The target is a PqqD family peptide modification chaperone from Niveispirillum sp. SYP-B3756, and the binder is a 92-residue minibinder.

Target sequence: MFLLQTGAIMTITSETRISQASPPPLFSEVDDEVVMLDVISGCYYNLDPVGSDIWKRLQNVMSVGELCAALQRDYNADAETIQHDVIPWLDQMLERDLIIIIN

Starting binder sequence: MKKENYIEIEVPVEHEGKTYHVTVRYDKKTLIVEIETDLSKKSRAKLIFKLIKEQWPKLSEEEKIEVSEQMAEAMVKGKFQRLPLKITKEKK

Computed backbone of the complex, before any changes:
């Protein structure tokens, strides 16, 4: 979805709560990578294995802080690296309406 | 005859002066979905085909047509985005 990404105004913090969009796009997993189709926009997306792992965790609502902590426990990366890499990726997912902020 | 339970959705797509064809064939008795195309973009086609085949039974008749058209457009015109995430992939 192109909403002009007024989301450039939105600031993700560790307290921001997110989940998969509801309803989620159609999706399947091939070799540890999720492929998705958003029927409304007609766009297909493919996530790498780490992004696919995050996508599946977001079937349940999580704060960004909770997500990053879980990733730190499960991956060999420090907290700064995880936040630095994950937050821009979450912005891309939000921009495309693949995930949503829960208030 | 017996072929009457076999549904085809044929989607021609125009791109850069050429017409490409993507066809979805669905056997209502066996529930097998087959996808044919004159495109040879194997990596993207494989992912898209897997998704479509898995989701097909869940789609309404209207959605089946719409999704078939969206698949053809994505395969021909590139409405397919990879969203990479570059953190260390070594799981503990």
């Amino acid at each position: 979805m192109f909403l002009l990404q007024t989301g450039a105004i939105m600031t993700i913090t560790s307290e921001t709560r997110i989940s998969q969009a509801s309803p989620p796009p159609l999706f399947s997993e091939v070799d540890d990578e999720v492929v998705m189709l958003d029927v409304i926009s007609g766009c297909y997306y493919n996530l790498d294995p780490v992004g696919s792992d995050i996508w599946k965790r977001l079937q349940n609502v999580m704060s960004v802080g909770e997500l990053c902590a879980a990733l730190q426990r499960d991956y060999n990366a420090d907290a700064e690296t995880i936040q630095h890499d994950v937050i821009p990726w979450l912005d891309q997912m939000l921009e495309r309406d693949l995930i949503i902020i829960i208030n | 005859m017996k072929k009457e339970n076999y549904i085809e959705i044929e989607v021609p797509v125009e791109h850069e002066g050429k017409t490409y064809h993507v066809t979805v064939r669905y056997d209502k008795k066996t529930l097998i979905v087959e996808i044919e195309t004159d495109l040879s973009k194997k990596s993207r086609a494989k992912l898209i085909f897997k998704l479509i085949k898995e989701q097909w039974p869940k789609l309404s008749e209207e959605e089946k047509i719409e999704v078939s058209e969206q698949m053809a457009e994505a395969m021909v015109k590139g409405k397919f985005q990879r969203l990479p995430l570059k953190i260390t992939k070594e799981k503990k």

Structures and outcomes alike are computed, not measured: a structure prediction model's judgement of the interface, rather than any assay, decides whether a change counts as better or worse.

Trial 1 changes two residues of the starting binder, Gln55His/Gln70Lys. Assuming the binder acquires both, the complex with the target is predicted to be more stable, by a plain margin. In the start, Gln55 on helix 1 rests on the target's Leu26, and its side chain hydrogen-bonds to the backbone of the target's Phe27. His55 keeps both contacts and also packs against Phe27, where an aromatic ring probably suits the neighbouring ring. On helix 2, Gln70 gives up a side-chain hydrogen bond to the backbone of the target's Val39, and Lys70 keeps only the packing on Gly42. Binder Val67 also loses its contact with the target's Leu37. The two changes came together, so neither can be credited alone. Both are carried forward.

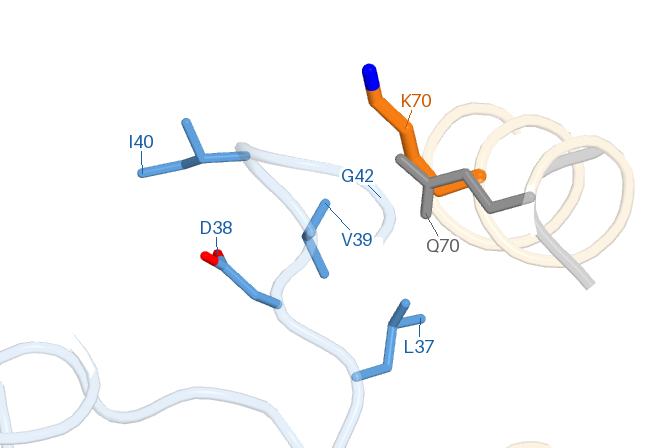
Gln70Lys on the binder, with the old side chain in gray, the new one in orange and the target's Leu37, Val39 and Gly42 among the residues in blue. In every panel, a dashed line is a polar contact in that particular model; the discussion ignores those that don't recur across predictions.

Trial 2 makes one change to the best design so far, Leu85Lys. The substitution is predicted to reduce affinity for the target, and by a large margin. Leu85 sits in the loop after the binder's last strand. Its side chain packs among the target's Val50, Asp85 and Trp89, while its backbone hydrogen-bonds to Asp48. With lysine the model settles on no confident placement, so there are no new contacts to read. A likely reason is that a charged side chain pays a price for sitting against Val50 and Trp89, even with an acidic residue nearby. Leu85 stays.

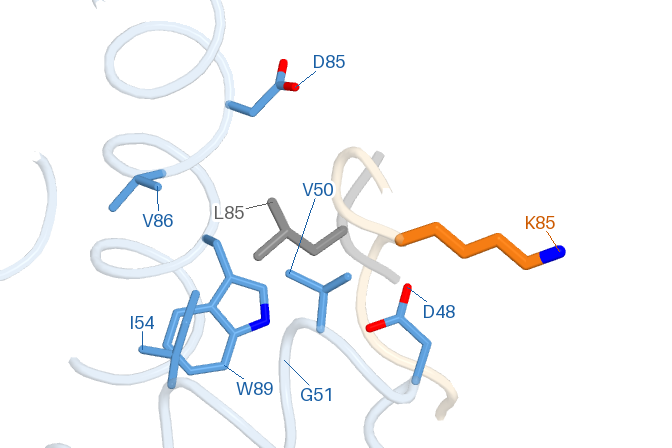
Leu85Lys on the binder, with the target's Asp48, Val50, Asp85 and Trp89 among the residues drawn.

Trial 3 is again a single change, Leu47Lys. On these predictions I'd call it a winner for binding the target, by a plain margin. Leu47, on helix 1, packs on the target's Val30 and Val35. Lys47 still lies along both valines and adds a salt bridge with the target's Glu33. Opposite charges attract, which probably accounts for the gain, since the greasy contact is kept. Two small contacts elsewhere disappear, binder Ala74 with Tyr44 and binder Phe80 with Asn46. Lys47 joins the best design so far.

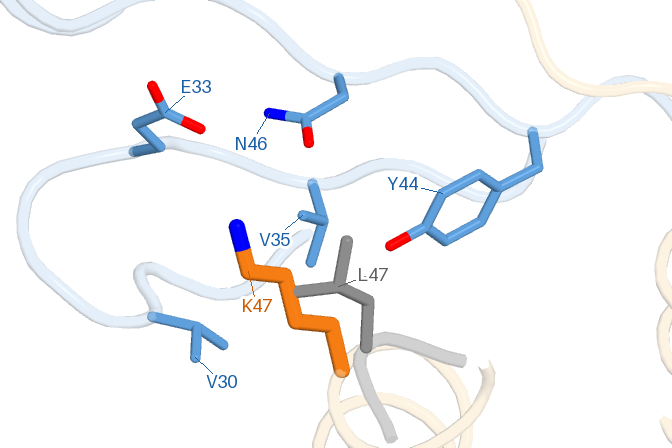
Leu47Lys on the binder, with the target's Val30, Glu33 and Val35 among the residues drawn.

Trial 4 pairs Glu66Gln/Gln81Leu. One would expect this variant, compared with the best design so far, to bind the target more weakly. Residue 66, on helix 2, only grazes the target's Val39 before and after. Gln81 is in the binder's edge-pairing strand, where its backbone bonds with the backbones of the target's Tyr44 and Asn46, and its side chain packs on Tyr45 and hydrogen-bonds to Arg96. Leu81 keeps the backbone pairing and the Tyr45 contact, but it can only pack on Arg96. Losing a polar partner for that arginine is the likelier cost, though the pair was not separated. Neither change is kept.

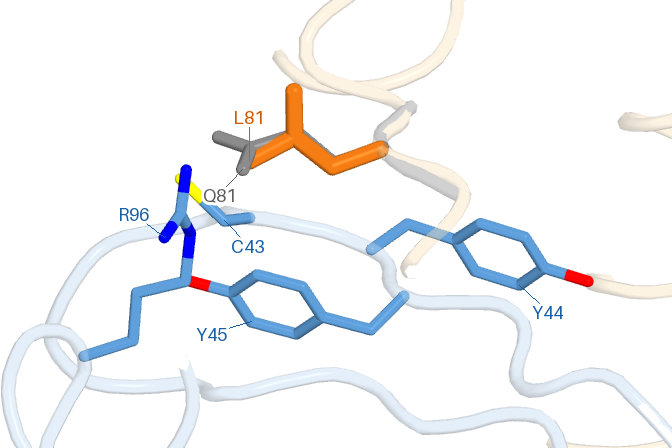
Gln81Leu on the binder, with the target's Tyr44, Tyr45 and Arg96 among the residues drawn.

Trial 5 tries Lys47Tyr/Glu54Lys, both on helix 1. Assuming the binder acquires them, the complex with the target is predicted to be far less stable. Tyr47 still packs on the target's Val30 and Val35 and reaches Asn46, but the salt bridge with Glu33 is gone. Glu54 had hydrogen-bonded to the target's Ser28, and Lys54 merely skims that serine. Tyrosine carries no charge to answer Glu33, which may explain part of the loss, but the trial can't say how much belongs to each position. The design keeps Lys47 and Glu54.

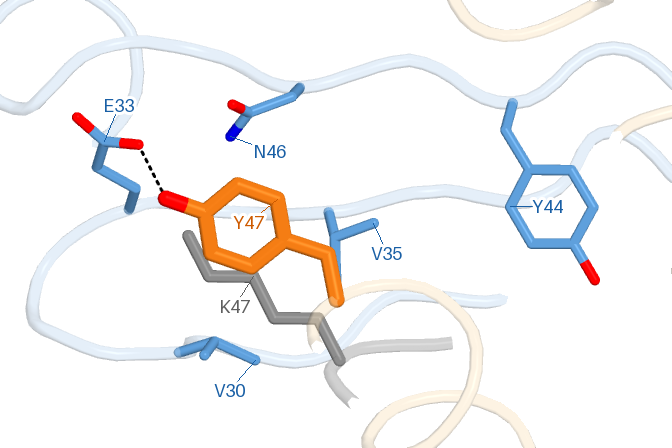
Lys47Tyr on the binder, with the target's Val30, Glu33, Val35 and Asn46 among the residues drawn.

Trial 6 returns to Leu85Lys, now with Lys47 in place. The substitution is predicted to reduce affinity for the target, a plain loss this time rather than a large one. Here the model does place the lysine, which makes only light contact with the target's Asp48, Asp85 and Trp89. The backbone bond to Asp48 and the packing on Val50 are both lost, and nearby Leu83 loses its backbone hydrogen bond to Trp89. New hydrogen bonds from Lys47 to Asn46 and from His55 to Ser28 don't make up for it. As before, a long charged chain seems a poor substitute for leucine in this greasy spot. Leu85 remains.

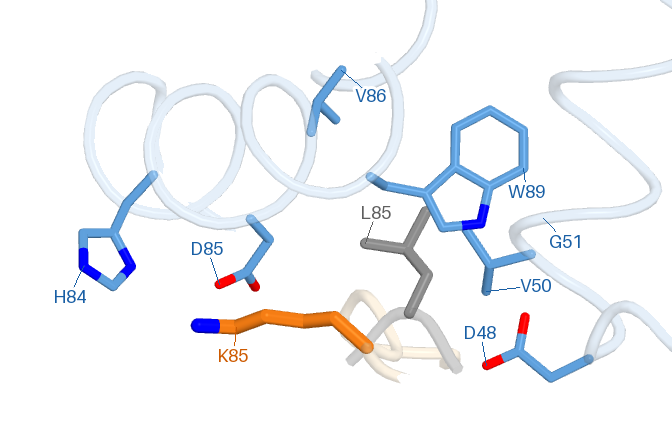
Leu85Lys in the design that carries Lys47, with the target's Asp48, Val50, Asp85 and Trp89 among the residues drawn.

Trial 7 combines Leu51Glu/Lys79Gly. I'd call the pair a loser for binding the target, with a large predicted loss. Leu51 faces the target from the middle of helix 1, packing on Leu26, Phe27, Ser28, Val35, Met36 and Leu37. Lys79, in the loop before the pairing strand, reaches the backbone of the target's Ser41 with its side chain and pairs backbone to backbone with Tyr44. The variant has no confident placement, so its contacts can't be compared. Putting a negative charge into that mostly hydrophobic patch is a probable cause, but the glycine may contribute too. Both original residues stay.

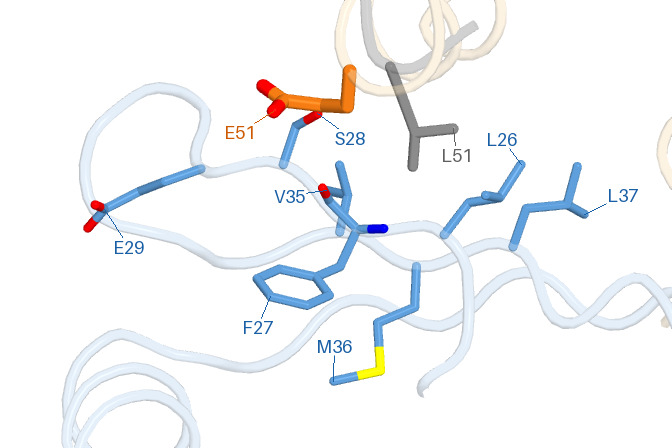
Leu51Glu on the binder, the variant laid onto the earlier design's pose, with the target's Leu26, Phe27, Val35 and Leu37 among the residues drawn.

Trial 8 tests Val67Gly/Leu83Gln. One would expect this variant, compared with the best design so far, to bind the target far more weakly. Val67, on helix 2, packs on the target's Leu26. Leu83, in the pairing strand, packs on Tyr45, Leu47 and Arg96, while its backbone bonds to those of Asn46 and Trp89 or, in the latter case, to the residue itself. Again the model finds no placement it trusts. Both changes remove hydrophobic surface, which fits the result, but their shares are unknown. The design is unchanged.

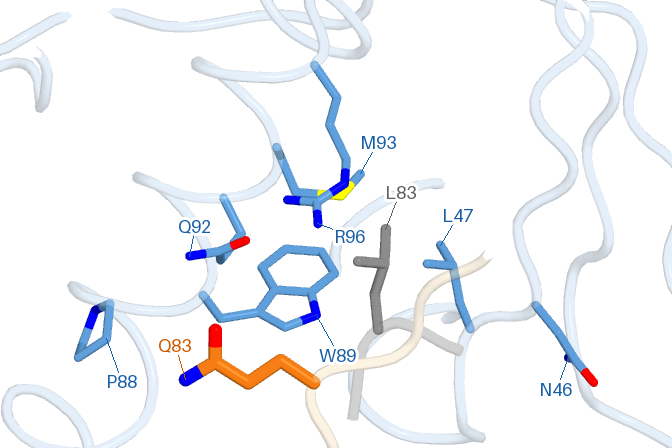
Leu83Gln on the binder, with the target's Asn46, Leu47, Trp89 and Arg96 among the residues drawn.

Trial 9 brings in Lys46Arg/Lys91Val. Assuming the binder acquires both, the complex with the target is predicted to be more stable, by a plain margin. Residue 46, on helix 1, has no lasting contact with the target as lysine or as arginine. Lys91, near the binder's tail, lightly touches the target's Asp74 and Tyr75, and Val91 touches nothing steadily. Close by, Ile87 now packs on Tyr75, while Lys92 loses a backbone pairing with Asp74. These shifts are too small and mixed to explain the gain. Both changes are nonetheless carried forward.

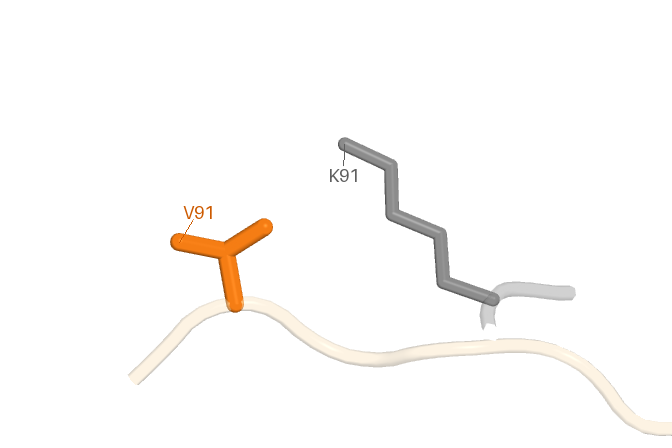
Lys91Val on the binder, the old binder laid onto the new pose, with no target residue close enough to be drawn.

Trial 10 swaps in two isoleucines, Lys47Ile/Phe80Ile. The double substitution is predicted to reduce affinity for the target by a large margin. Ile47 keeps the packing on the target's Val30 and Val35 but can't form the salt bridge with Glu33. In the pairing strand, Phe80 packs on Tyr44, and Ile80 packs on both Tyr44 and Tyr45. Elsewhere, Val67 loses Leu26, and Lys79 loses its hydrogen bond to the backbone of Ser41. The missing charge at 47 is a reasonable suspect, but the loss of an aromatic ring at 80 can't be excluded. Neither isoleucine is kept.

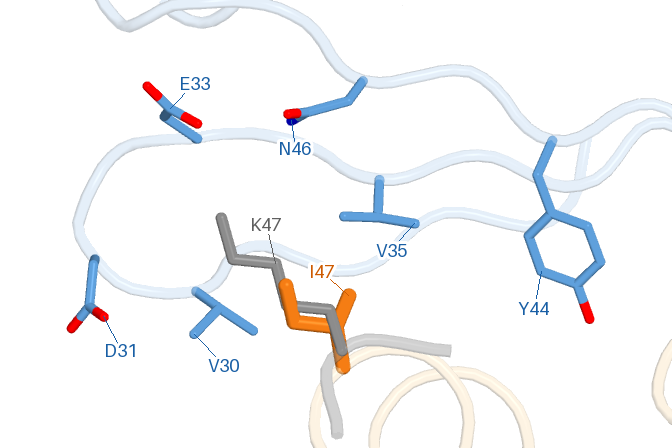
Lys47Ile on the binder, with the target's Val30, Glu33 and Val35 among the residues drawn.

Trial 11 makes the changes Ile48Val/Val67Lys. I'd call them a loser for binding the target, with a large predicted drop. Residue 48, on helix 1, packs on the target's Tyr44 either way. Val67 had packed on Leu26, whereas Lys67 has no steady contact. Leu51 also loses Leu26 and Phe27, and Lys70 loses Gly42. A charged residue is a poor match for the target's Leu26, so position 67 looks the more likely source, though the shorter valine at 48 was never tested alone. Ile48 and Val67 stay.

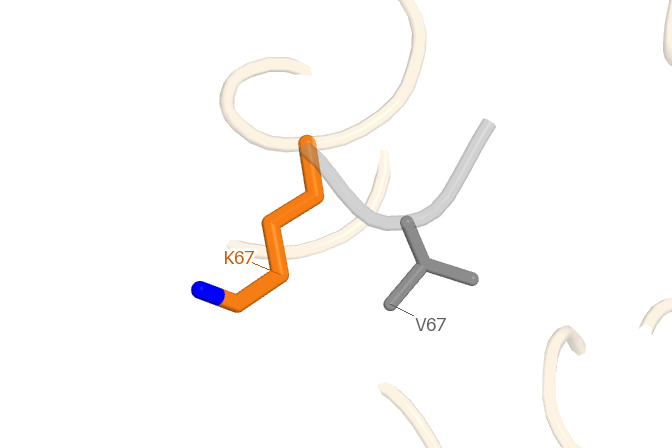
Val67Lys on the binder, the old binder laid onto the new pose, with no target residue close enough to be drawn.

Trial 12 is the single change Ser43Glu, in the loop leading into helix 1. One would expect this variant, compared with the best design so far, to bind the target far more weakly. Ser43 has no steady contact, but Glu43 brings a negative charge close to the target's Asp31. Lys47 also gives up its salt bridge with Glu33 for a hydrogen bond to Asn46, and Lys79 loses the backbone of Ser41. Repulsion between like charges probably contributes. Ser43 is retained.

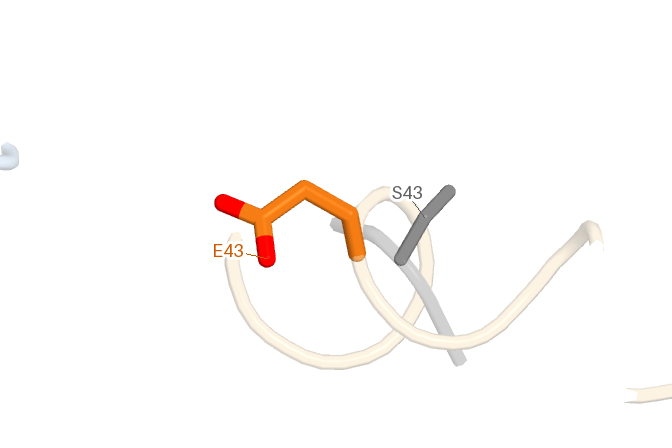
Ser43Glu on the binder, with no target residue close enough to be drawn.

Trial 13 changes Met71Leu on helix 2, alone. Assuming the binder acquires it, the complex with the target is predicted to be far less stable. Met71 only brushes the target's Leu37, and Leu71 has no lasting contact. Losing so faint a touch hardly accounts for so large a drop, and the contacts offer no other reason. Met71 stays.

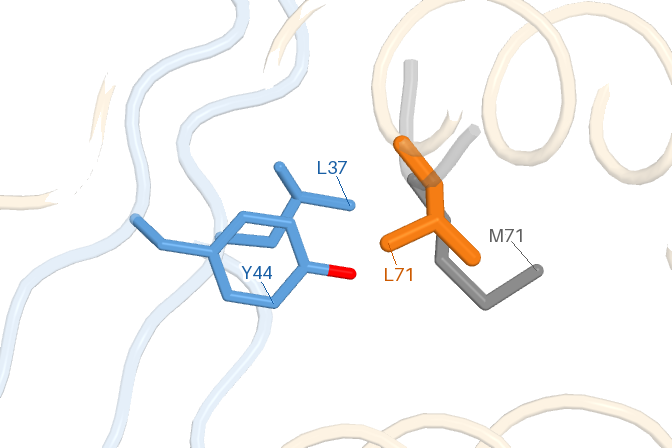
Met71Leu on the binder, with the target's Leu37 and Tyr44 drawn.

Trial 14 applies Lys47Leu/His55Gln, restoring the starting residue at both positions. The double substitution is predicted to reduce affinity for the target by a large margin. Leu47 keeps Val30 but loses Val35 and the salt bridge with Glu33. Gln55 still hydrogen-bonds to the backbone of Phe27 and gains a bond to Ser28, but no longer packs on Leu26 or Phe27. Leu51 and Ala74 pick up packing on Tyr44, which doesn't compensate. Losing the charge pair with Glu33 likely matters, in line with trial 3, while the histidine's share remains open. Lys47 and His55 are kept.

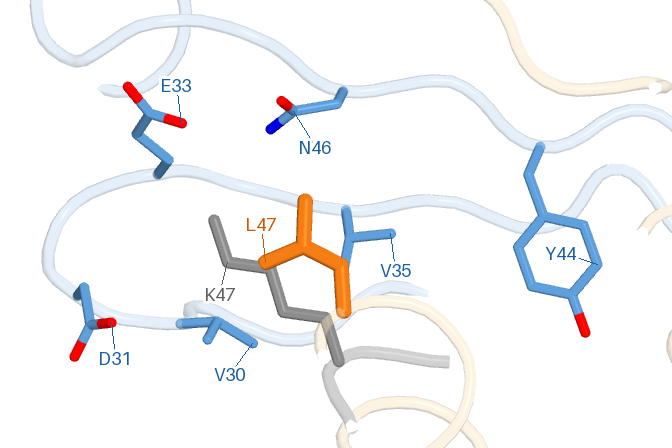
Lys47Leu on the binder, with the target's Val30, Glu33 and Val35 among the residues drawn.

Trial 15 alters neighbours in the pairing strand, Phe80Met/Gln81Ile. I'd call this pair a loser for binding the target, again with a large predicted loss. Met80 still packs on the target's Tyr44 and adds Asn46. Ile81 keeps the backbone pairing with Tyr44 and Asn46 and packs on Cys43, Tyr45 and Arg96, but it can't replace glutamine's hydrogen bond to Arg96. That lost polar contact is a plausible part of the cost, with the change at 80 mixed in. Phe80 and Gln81 remain.

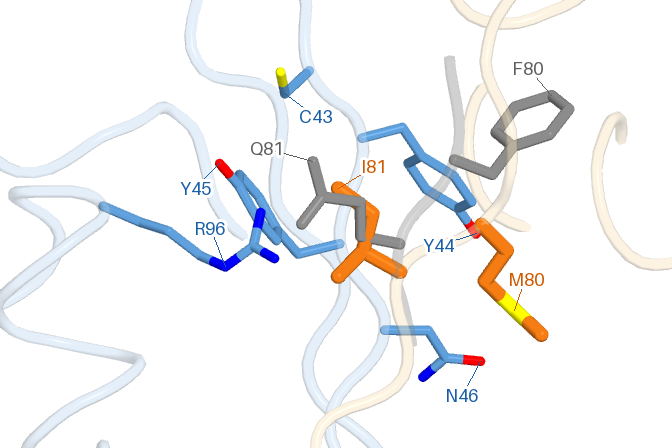
Phe80Met and Gln81Ile on the binder, with the target's Tyr44, Tyr45, Asn46 and Arg96 among the residues drawn.

Trial 16 makes the single change Ser68Ala on helix 2. One would expect this variant, compared with the best design so far, to bind the target about as tightly. Neither side chain has a steady contact with the target, which fits the neutral result. With nothing gained, Ser68 is left in place.

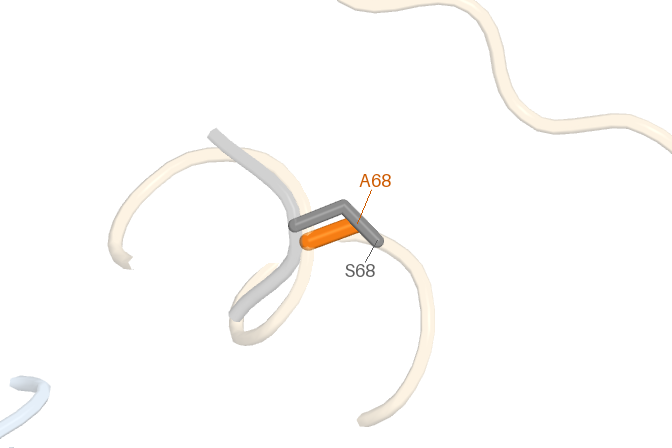
Ser68Ala on the binder, with no target residue close enough to be drawn.

Trial 17 changes Ala74Asp, near the end of helix 2. Assuming the binder acquires it, the complex with the target is predicted to be far less stable. Ala74 lightly touches the target's Gly42 and Tyr44, and Asp74 packs more fully on Tyr44. Yet Val67 loses Leu26, Lys70 loses Val39, and Lys79 loses the backbone of Ser41. A charged group pressed against an aromatic ring, with no opposite charge in contact, is probably unfavourable. Ala74 stays.

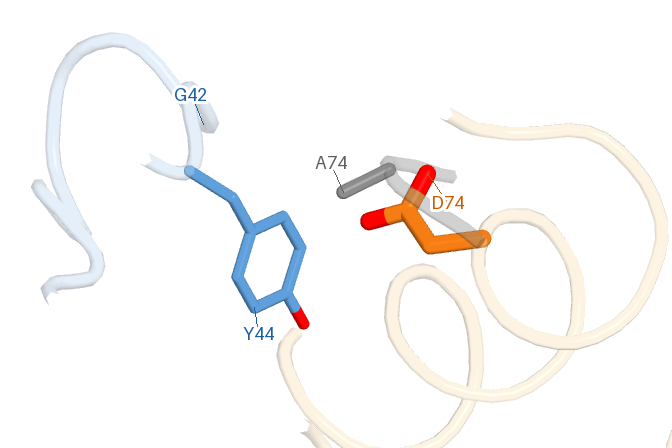
Ala74Asp on the binder, with the target's Gly42 and Tyr44 drawn.

Trial 18 joins two changes seen before in other settings, Met71Leu/Gln81Ile. The double substitution is predicted to reduce affinity for the target, by a plain rather than a large margin. Leu71 again loses the faint touch on Leu37, and Ile81 again trades the hydrogen bond to Arg96 for packing on Cys43 and Arg96. Leu83 gains a contact with Gln92, and Lys79 loses the backbone of Ser41. The lost hydrogen bond is consistent with a weaker complex, but the contacts don't show why the drop is smaller than for Met71Leu alone. Neither change is carried forward.

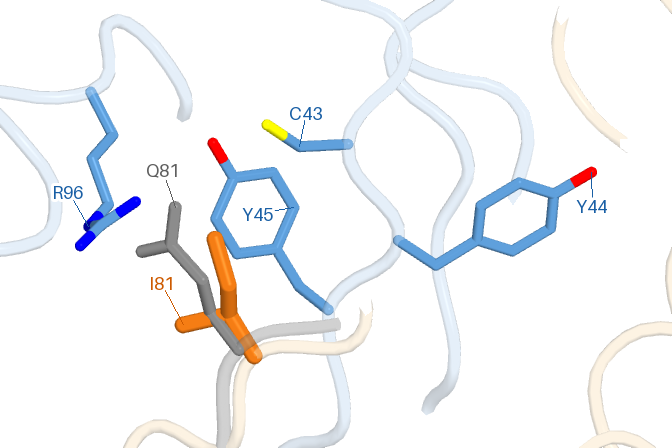
Gln81Ile on the binder, with the target's Tyr44, Tyr45 and Arg96 among the residues drawn.

The best design overall is the one reached in trial 9. It carries Lys46Arg, Leu47Lys, Gln55His, Gln70Lys and Lys91Val, and is predicted to bind far better than the start.

Final binder sequence: MKKENYIEIEVPVEHEGKTYHVTVRYDKKTLIVEIETDLSKKSRARKIFKLIKEHWPKLSEEEKIEVSEKMAEAMVKGKFQRLPLKITKEVK

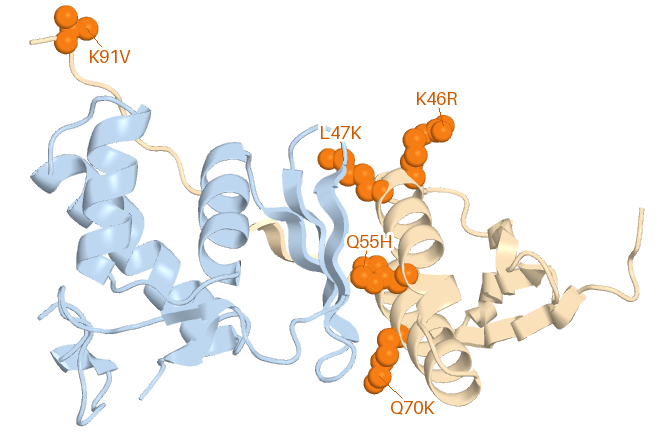
The whole final complex, with the target in pale blue, the binder in pale orange and the side chains that differ from the start as orange spheres.

What the predictions favor for this target is a hydrophobic helix face, a paired strand and a few well-placed polar groups. On helix 1, position 47 wants a lysine, long enough to lie on Val30 and Val35 and charged to meet Glu33. That gain was seen alone, and tyrosine, isoleucine and leucine all went with large losses, though always beside a second change. Position 51 appears to want leucine against the patch from Leu26 to Leu37, and histidine at 55 suits Leu26 and Phe27, though its own share was never isolated.

In the strand, the binder's backbone pairs with Tyr44 and Asn46. Gln81 adds a polar contact to Arg96, and each variant with leucine or isoleucine there did worse, always in company. Phe80 on Tyr44 and Leu83 on Tyr45 and Leu47 look worth keeping, with the same caution. Leu85 is better supported: lysine there lost twice on its own.

The predictions advise against a negative charge at 43, near Asp31, or at 74, against Tyr44, and probably against charge at 67, which faces Leu26. Met71 is best left alone even though its contacts don't say why, while position 68 tolerates a small swap. The gain that came with changes at 46 and 91 is worth keeping, but it teaches no clear rule.